Q: The target is urease subunit gamma: MRLTPSDQEKLLLSVAGMVARDRLARGVRLNHPEAVALLATWVLERARDGDASVEQLMDDGRRVLTREQLMDGIPELLDEVQVEATFPDGRKLVTLHHPVA

The starting nanobody is: QVQLVESGGGLVQAGGSLRLSCAASGFTVSSEAMAWYRQAPGKEREWVAAINQILSETKYADSVKGRFTISRDNAKNTVYLQMNSLKPEDTAVYYCYVLVYENYWGQGTQVTVSA

A model of the two together, with the target as the first chain:
Amino acid sequence: MRLTPSDQEKLLLSVAGMVARDRLARGVRLNHPEAVALLATWVLERARDGDASVEQLMDDGRRVLTREQLMDGIPELLDEVQVEATFPDGRKLVTLHHPVA
Amino acid sequence: QVQLVESGGGLVQAGGSLRLSCAASGFTVSSEAMAWYRQAPGKEREWVAAINQILSETKYADSVKGRFTISRDNAKNTVYLQMNSLKPEDTAVYYCYVLVYENYWGQGTQVTVSA
Repeated sequence: MRLTPSDQEKLLLSVAGMVARDRLARGVRLNHPEAVALLATWVLERARDGDASVEQLMDDGRRVLTREQLMDGIPELLDEVQVEATFPDGRKLVTLHHPVA
Repeated sequence: QVQLVESGGGLVQAGGSLRLSCAASGFTVSSEAMAWYRQAPGKEREWVAAINQILSETKYADSVKGRFTISRDNAKNTVYLQMNSLKPEDTAVYYCYVLVYENYWGQGTQVTVSA
């Protein structure tokens, strides 16, 4: 079975997010792509749940990952993470600014 | 609200067994990767065991492999840590962990293994 490029990207992101959460639960510090995937999928899940605004997700996103959960240097590489997510009332851009302090 | 409540800790002689429970509310344990950590006095908190949402795969720290087993009961929304062949170095406060909307830790349950 062949997927469209868009379907392939969504599948890859979903799998990467699941892997990142599994590694995090096992106490493995995340690299850059794993951290991005975790944050992006977190936004997507929260948007689909529909109980938070864009502004709330931008604020909450700063409490998802800690420095100790990431490999050295990764917090500084996570300057911004942008995700277009589907909310109950439409598609919106969520930008996490400096999601790790 | 997400909550994790650990229980089952206590005092046990070396070679003995305990089963810890982590009762969860506010989310479904089968949908999340969950873990046990422990912290001995004066030490950093360390990972012990995890069970993931992907086919319920389990992983263990080398120090506990073959002695500890993590499992879950979805009907009770509870995660367990069966600890066998306990050693004095297993003495610690044991914490249940999950990441849902943010990081959640239980209050911890004390395990003390006497020689």

Every structure and binding outcome here comes from prediction, with nothing measured.

Numbering straight along each chain, what happens in round 1 with K59T in CDR2 and V100E in CDR3?

A: The pair brings a large predicted loss, so the starting design remains the parent, the best so far. Its Lys59 rests against target Arg26, while its Val100 only grazes target Arg21 and Trp42. The variant cannot be placed reliably on the target, and either the shorter threonine or the new negative charge could be responsible.

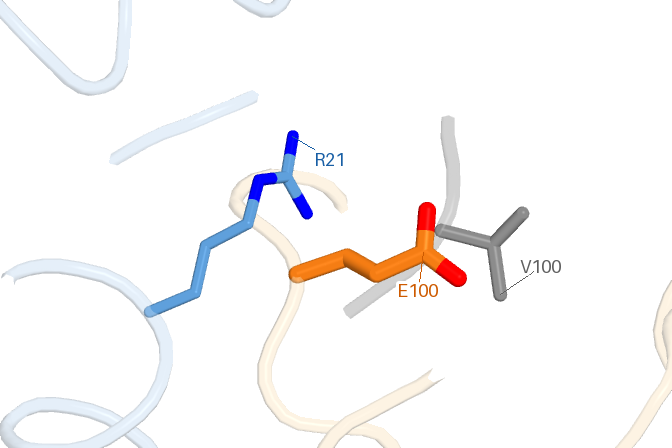
V100E is overlaid on the parent's pose near target Arg21, with the old side chain gray, the new one orange and target residues blue. Dashes in these pictures mark polar contacts in a single prediction; the discussion ignores those that don't recur across predictions.

Q: What about V100Y alone in round 2?

A: Computed binding goes down, and valine stays. The parent's Val100 makes only glancing contact with target Arg21 and Trp42, yet tyrosine here leaves the binding position uncertain. The contacts do not explain why.

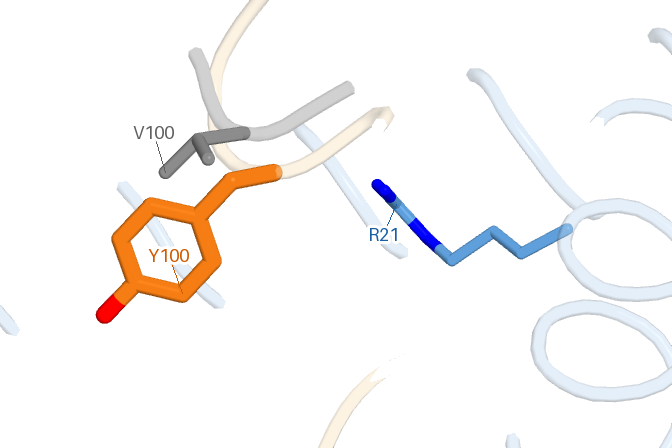
V100Y is shown beside target Arg21.

Q: Round 3 makes A50M in CDR2. How does it fare?

A: Predicted affinity falls sharply, and the substitution is dropped. Binder Ala50 sits against Ala25 and Arg26 at the end of a target helix. With methionine, no dependable complex emerges, which suggests that this close approach leaves little room for a long side chain.

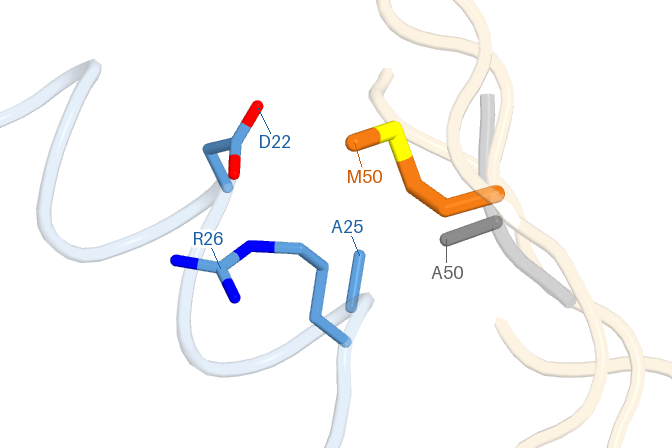
A50M is shown with target Asp22, Ala25 and Arg26.

Q: And Y101L, in CDR3, in round 4?

A: It is predicted to be very harmful, so the parent stands. Binder Tyr101 lies against target Arg46, hydrogen bonds to target Asp49, and uses its backbone to bond to target Trp42. Leucine has neither a flat ring to lay against arginine nor a hydroxyl to offer aspartate, which may be why the variant finds no convincing placement.

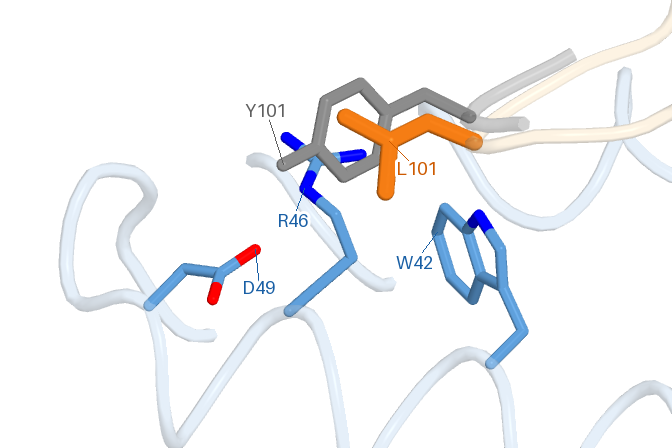
Y101L is shown with target Trp42, Arg46 and Asp49.

Q: Round 5 returns to CDR2 with N52L. What is the result?

A: This is a predicted gain, and the variant becomes the parent. Binder Asn52 both touches and hydrogen bonds to target Asp22. Leucine gives up the bond but spans Asp22 and Arg26, about a turn apart on the target helix, so covering the carbon portions of these side chains seems to be worth more.

Other contacts shift too. Binder Gln53 gains a backbone hydrogen bond to target Asp22, binder Ala33 meets that same aspartate, and binder Trp47 reaches target Gly27. Binder Tyr37 loses its bond to the Gly27 backbone, and binder Tyr97 leaves target Ala25.

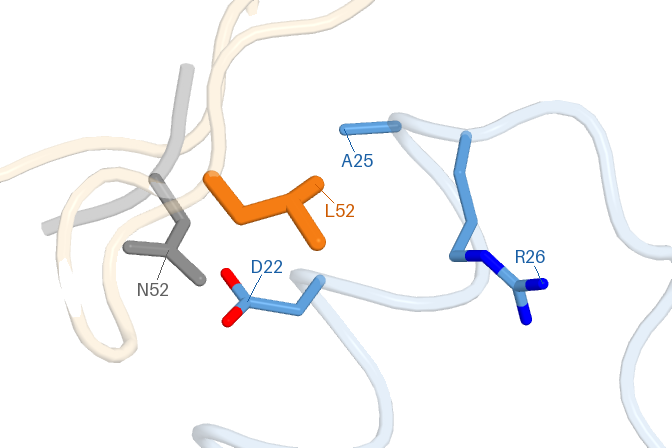
N52L is shown with target Asp22, Ala25 and Arg26.

Q: What does Q53A do next door in round 6?

A: Predicted affinity falls, so glutamine is retained. Binder Gln53 lies against target Asp22, and its side chain hydrogen bonds to both Asp22 and the backbone of target Met18. Alanine preserves only the bond from its own backbone to Asp22, apparently being too short to engage the helix further.

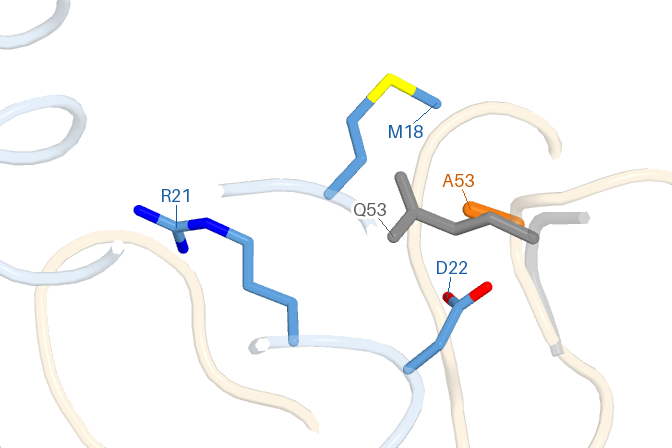
Q53A is shown with target Met18, Arg21 and Asp22.

Q: Round 7 pairs A50E with L99T in CDR3. How do they do?

A: Computed binding goes down steeply, and neither is kept. In the parent, Ala50 fits against target Ala25 and Arg26, while Leu99 touches target Leu38 and bonds through its backbone to target Arg21. The variant has no trustworthy binding position. Glutamate may crowd the first site, or threonine may weaken the hydrophobic contact at the second.

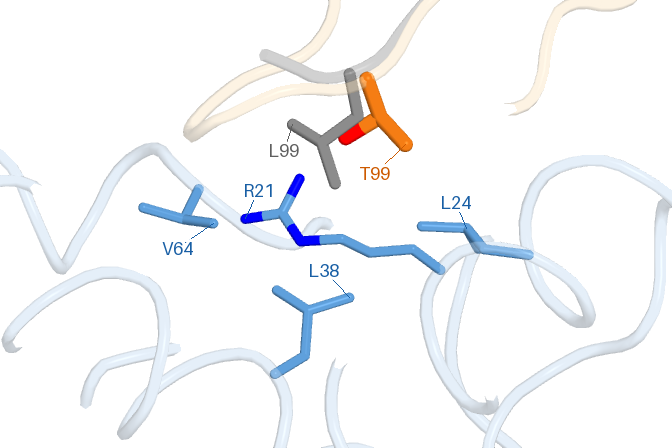
L99T is overlaid on the parent's pose among target Arg21, Leu24, Leu38 and Val64.

Q: What comes of Y97I with Y101S, both in CDR3, in round 8?

A: A large predicted loss leaves the parent unchanged. Binder Tyr97 hydrogen bonds to target Gln69, and binder Tyr101 engages target Trp42, Arg46 and Asp49. With both rings gone, the prediction cannot settle on a complex, and the two effects cannot be separated.

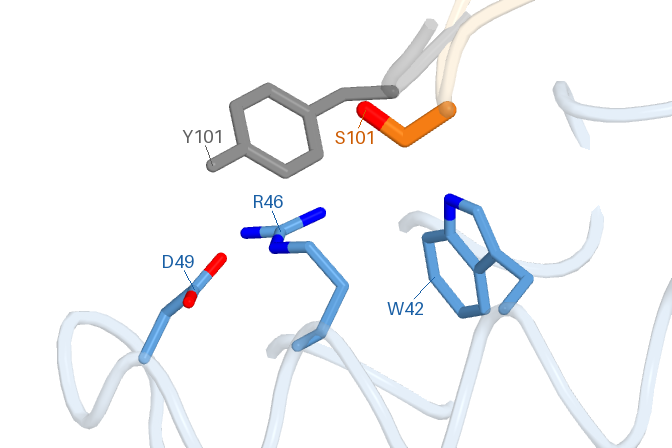
Y101S is overlaid on the parent's pose beside target Trp42, Arg46 and Asp49.

Q: Round 9 combines L99F and Y101V. Where does that lead?

A: The combination is predicted to be harmful and is set aside. Binder Phe99 reaches further than leucine, touching target Arg21, Leu24 and Val64 as well as Leu38, but loses the backbone bond to Arg21. Binder Val101 keeps the backbone bond to target Trp42 and gives up Arg46 and Asp49. Elsewhere, binder Tyr37 bonds to the backbone of target Leu24, and binder Ile54 leaves target Val19. The lost contacts may outweigh the added packing, though phenylalanine cannot be judged alone.

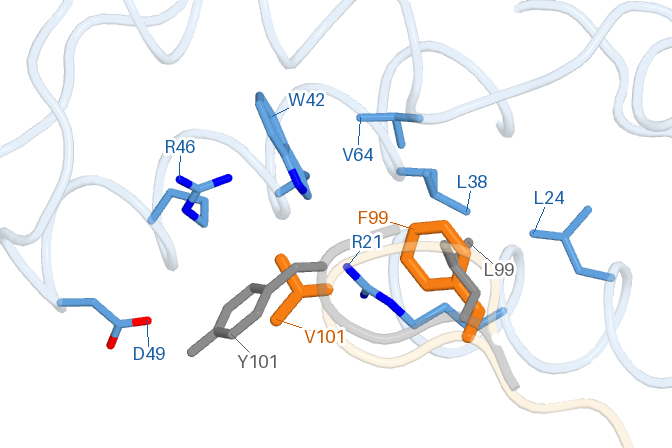
L99F and Y101V are shown with target Arg21, Leu24, Leu38, Trp42, Arg46, Asp49 and Val64.

Q: How does Y97S fare in round 10?

A: Predicted affinity falls a long way, and tyrosine stays. The parent's Tyr97 hydrogen bonds to target Gln69, whereas the serine variant cannot be positioned with confidence. Serine also has a hydroxyl, so what is missing is probably the ring's bulk or reach.

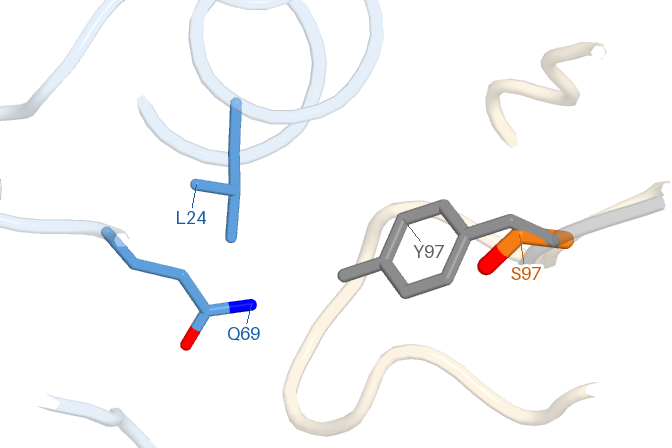
Y97S is overlaid on the parent's pose near target Leu24 and Gln69.

Q: And L99E with Y101R in round 11?

A: They are predicted to be very harmful, and both are discarded. No reliable complex is modelled. Glutamate puts a charge where binder Leu99 meets hydrophobic target Leu38. Arginine might suit target Asp49, a partner of binder Tyr101, but would also lie near the positive target Arg46. Either mismatch could contribute.

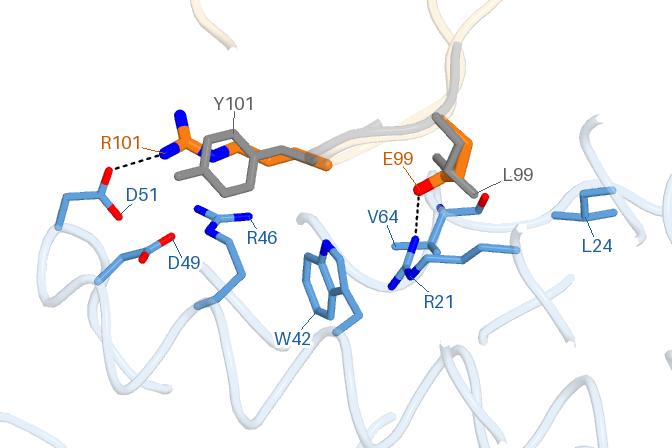
Y101R and L99E are shown with target residues including Arg21, Leu24, Trp42, Arg46, Asp49 and Val64.

Q: Round 12 makes A35I in CDR1 and I54M in CDR2. What follows?

A: Computed binding goes down heavily, so the parent carries on. Its Ala35 meets target Ala25, and its Ile54 touches target Val19 and Asp22, with a backbone bond to the latter. The variant's placement is unresolved. Two alanines in contact imply a tight spot that isoleucine could overfill, but methionine may share the blame.

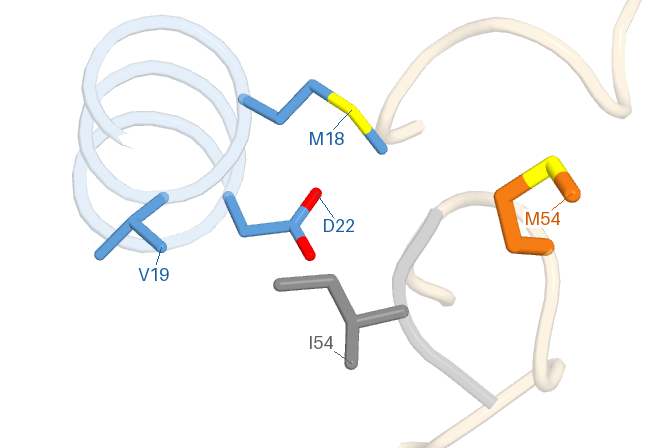
I54M is overlaid on the parent's pose beside target Met18, Val19 and Asp22.

Q: What about Q53Y and Y101I in round 13?

A: The outcome is a large predicted loss, and neither goes forward. The pair removes the side chain that links binder Gln53 to target Met18 and Asp22, along with the ring and hydroxyl that binder Tyr101 offers target Arg46 and Asp49. No credible arrangement results. This resembles Y101L, so it says little about tyrosine at binder position 53.

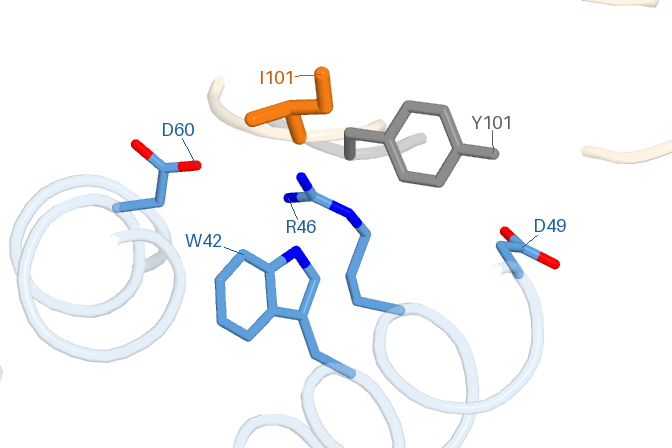
Y101I is shown with target Trp42, Arg46, Asp49 and Asp60.

Q: Round 14 puts Q53I together with V100Y. How does that turn out?

A: Predicted affinity rises, and both join N52L in the new parent. Binder Ile53 gives up glutamine's side-chain hydrogen bonds, keeps the backbone bond to target Asp22, and lies across target Met18, Arg21 and Asp22. Binder Tyr100, like valine, only brushes target Arg21 and Trp42, while binder Ala33 loses its packing against Asp22.

Broader hydrophobic cover of the helix is a plausible cause, especially as V100Y alone is a predicted loss in round 2. That round has a different parent, however, and Q53I is not tested alone, so the credit stays with the pair.

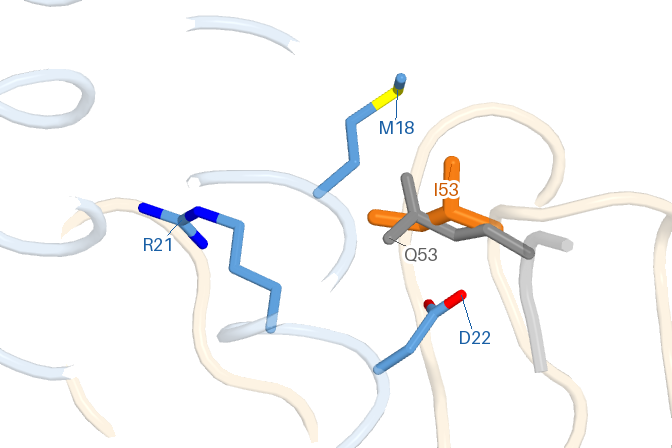
Q53I is shown with target Met18, Arg21 and Asp22.

Q: What do Y97S and E102Q, in CDR3, do in round 15?

A: Computed binding goes down drastically, and the parent is kept. Binder Glu102 sits near the like-charged target Asp60, so a neutral glutamine could ease repulsion. But serine again replaces binder Tyr97, the partner of target Gln69, and the complex is again uncertain. Given round 10, Y97S could hide any benefit from E102Q.

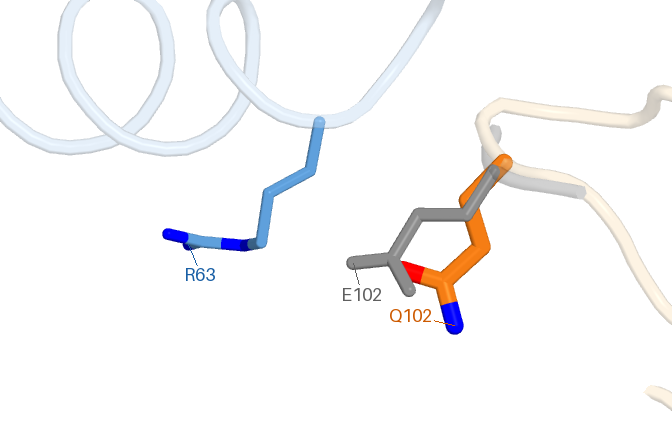
E102Q is shown near target Arg63.

Q: And Y97F in round 16?

A: It is predicted to be harmless, about level with the parent, which keeps its tyrosine. Binder Phe97 cannot hydrogen bond to target Gln69 and instead settles against target Leu24. Set beside the serine result, this suggests that the aromatic ring matters more than the hydroxyl.

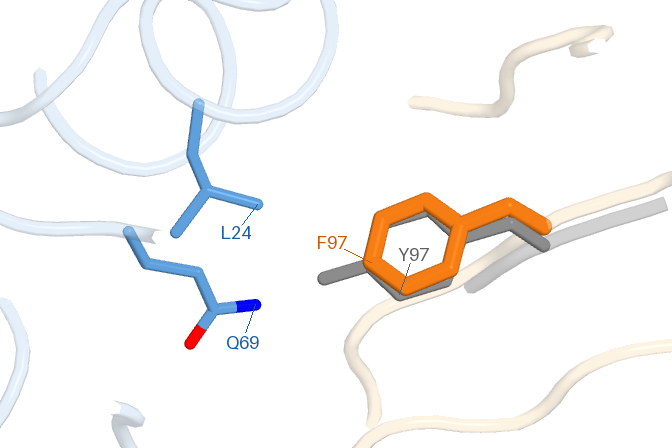
Y97F is shown with target Leu24 and Gln69.

Q: Round 17 makes L52K and Y101D. What is the verdict?

A: It is a predicted loss, and neither is adopted. Binder Lys52 still touches target Asp22 but loses leucine's contact with target Arg26, whose charge it shares. Binder Asp101 retains only the backbone bond to target Trp42, losing Arg46 and Asp49. Binder Ala33 and Ala50 regain target Asp22 and Arg26 respectively, and the backbone of binder Tyr100 bonds to target Arg21, but these additions apparently do not compensate.

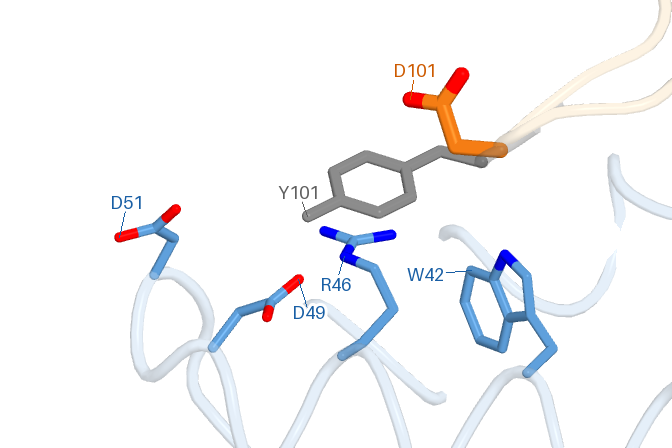
Y101D is shown with target Trp42, Arg46, Asp49 and Asp51.

Q: How do A33P, in CDR1, and I54M fare in round 18?

A: Predicted affinity falls, leaving the parent in place. Binder Pro33 presses on target Arg21, Asp22 and Ala25, which alanine only skims. Binder Met54 keeps isoleucine's contacts with target Met18 and Val19 and its backbone bond to Asp22, and adds packing against Asp22. Binder Ala50 also picks up target Arg26. However, binder Ile53 loses its packing on target Met18, Arg21 and Asp22, so the new contacts may come at the cost of more useful ones.

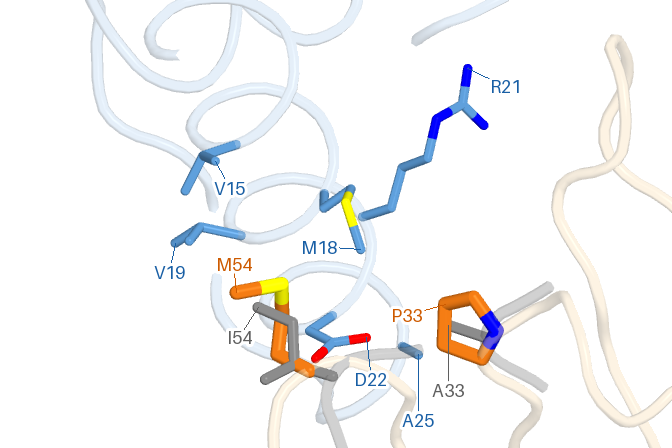
I54M and A33P are shown with target Val15, Met18, Val19, Arg21, Asp22 and Ala25.

Q: Which design is best overall?

A: The round 14 design, carrying N52L, Q53I and V100Y, is a large predicted gain over the start, with moderate confidence in its modelled interface.

Its sequence is: QVQLVESGGGLVQAGGSLRLSCAASGFTVSSEAMAWYRQAPGKEREWVAAILIILSETKYADSVKGRFTISRDNAKNTVYLQMNSLKPEDTAVYYCYVLYYENYWGQGTQVTVSA

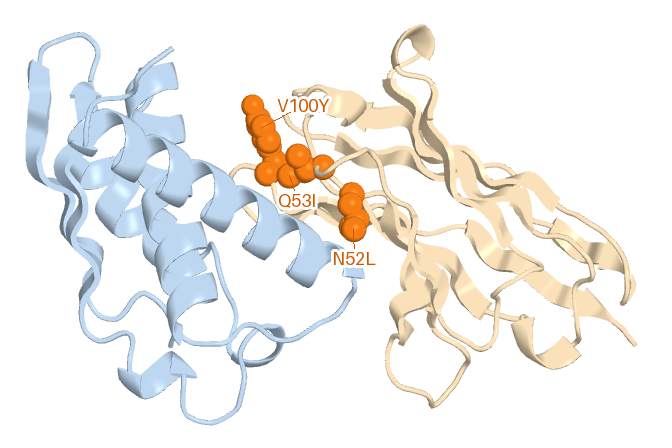
The whole final complex is shown with the target pale blue, the binder pale orange and side chains that differ from the start as orange spheres.

Q: What does this target want from a binder?

A: The predictions favor hydrophobic cover along the target helix from Met18 to Arg26, supplied by binder Leu52, Ile53 and Ile54, with backbone bonds from the last two to target Asp22. Near target Ala25 they favor small side chains at binder positions 50 and, less certainly, 35. Binder Trp47 and Lys59 flank these, both touching target Arg26.

In CDR3, they favor an aromatic ring at 97, and Tyr101 for target Arg46 and Asp49; every variant replacing that tyrosine is a predicted loss. Binder Leu99 supplies hydrophobic contact with target Leu38 and Val64, though it is only ever changed in pairs. Binder Asn103, never varied, bonds to target Gln69 and the Val64 backbone.

The predictions argue against enlarging binder Ala50, trimming position 53 to alanine, removing the ring at 97 or 101, and adding contacts that displace Ile53 from the target helix.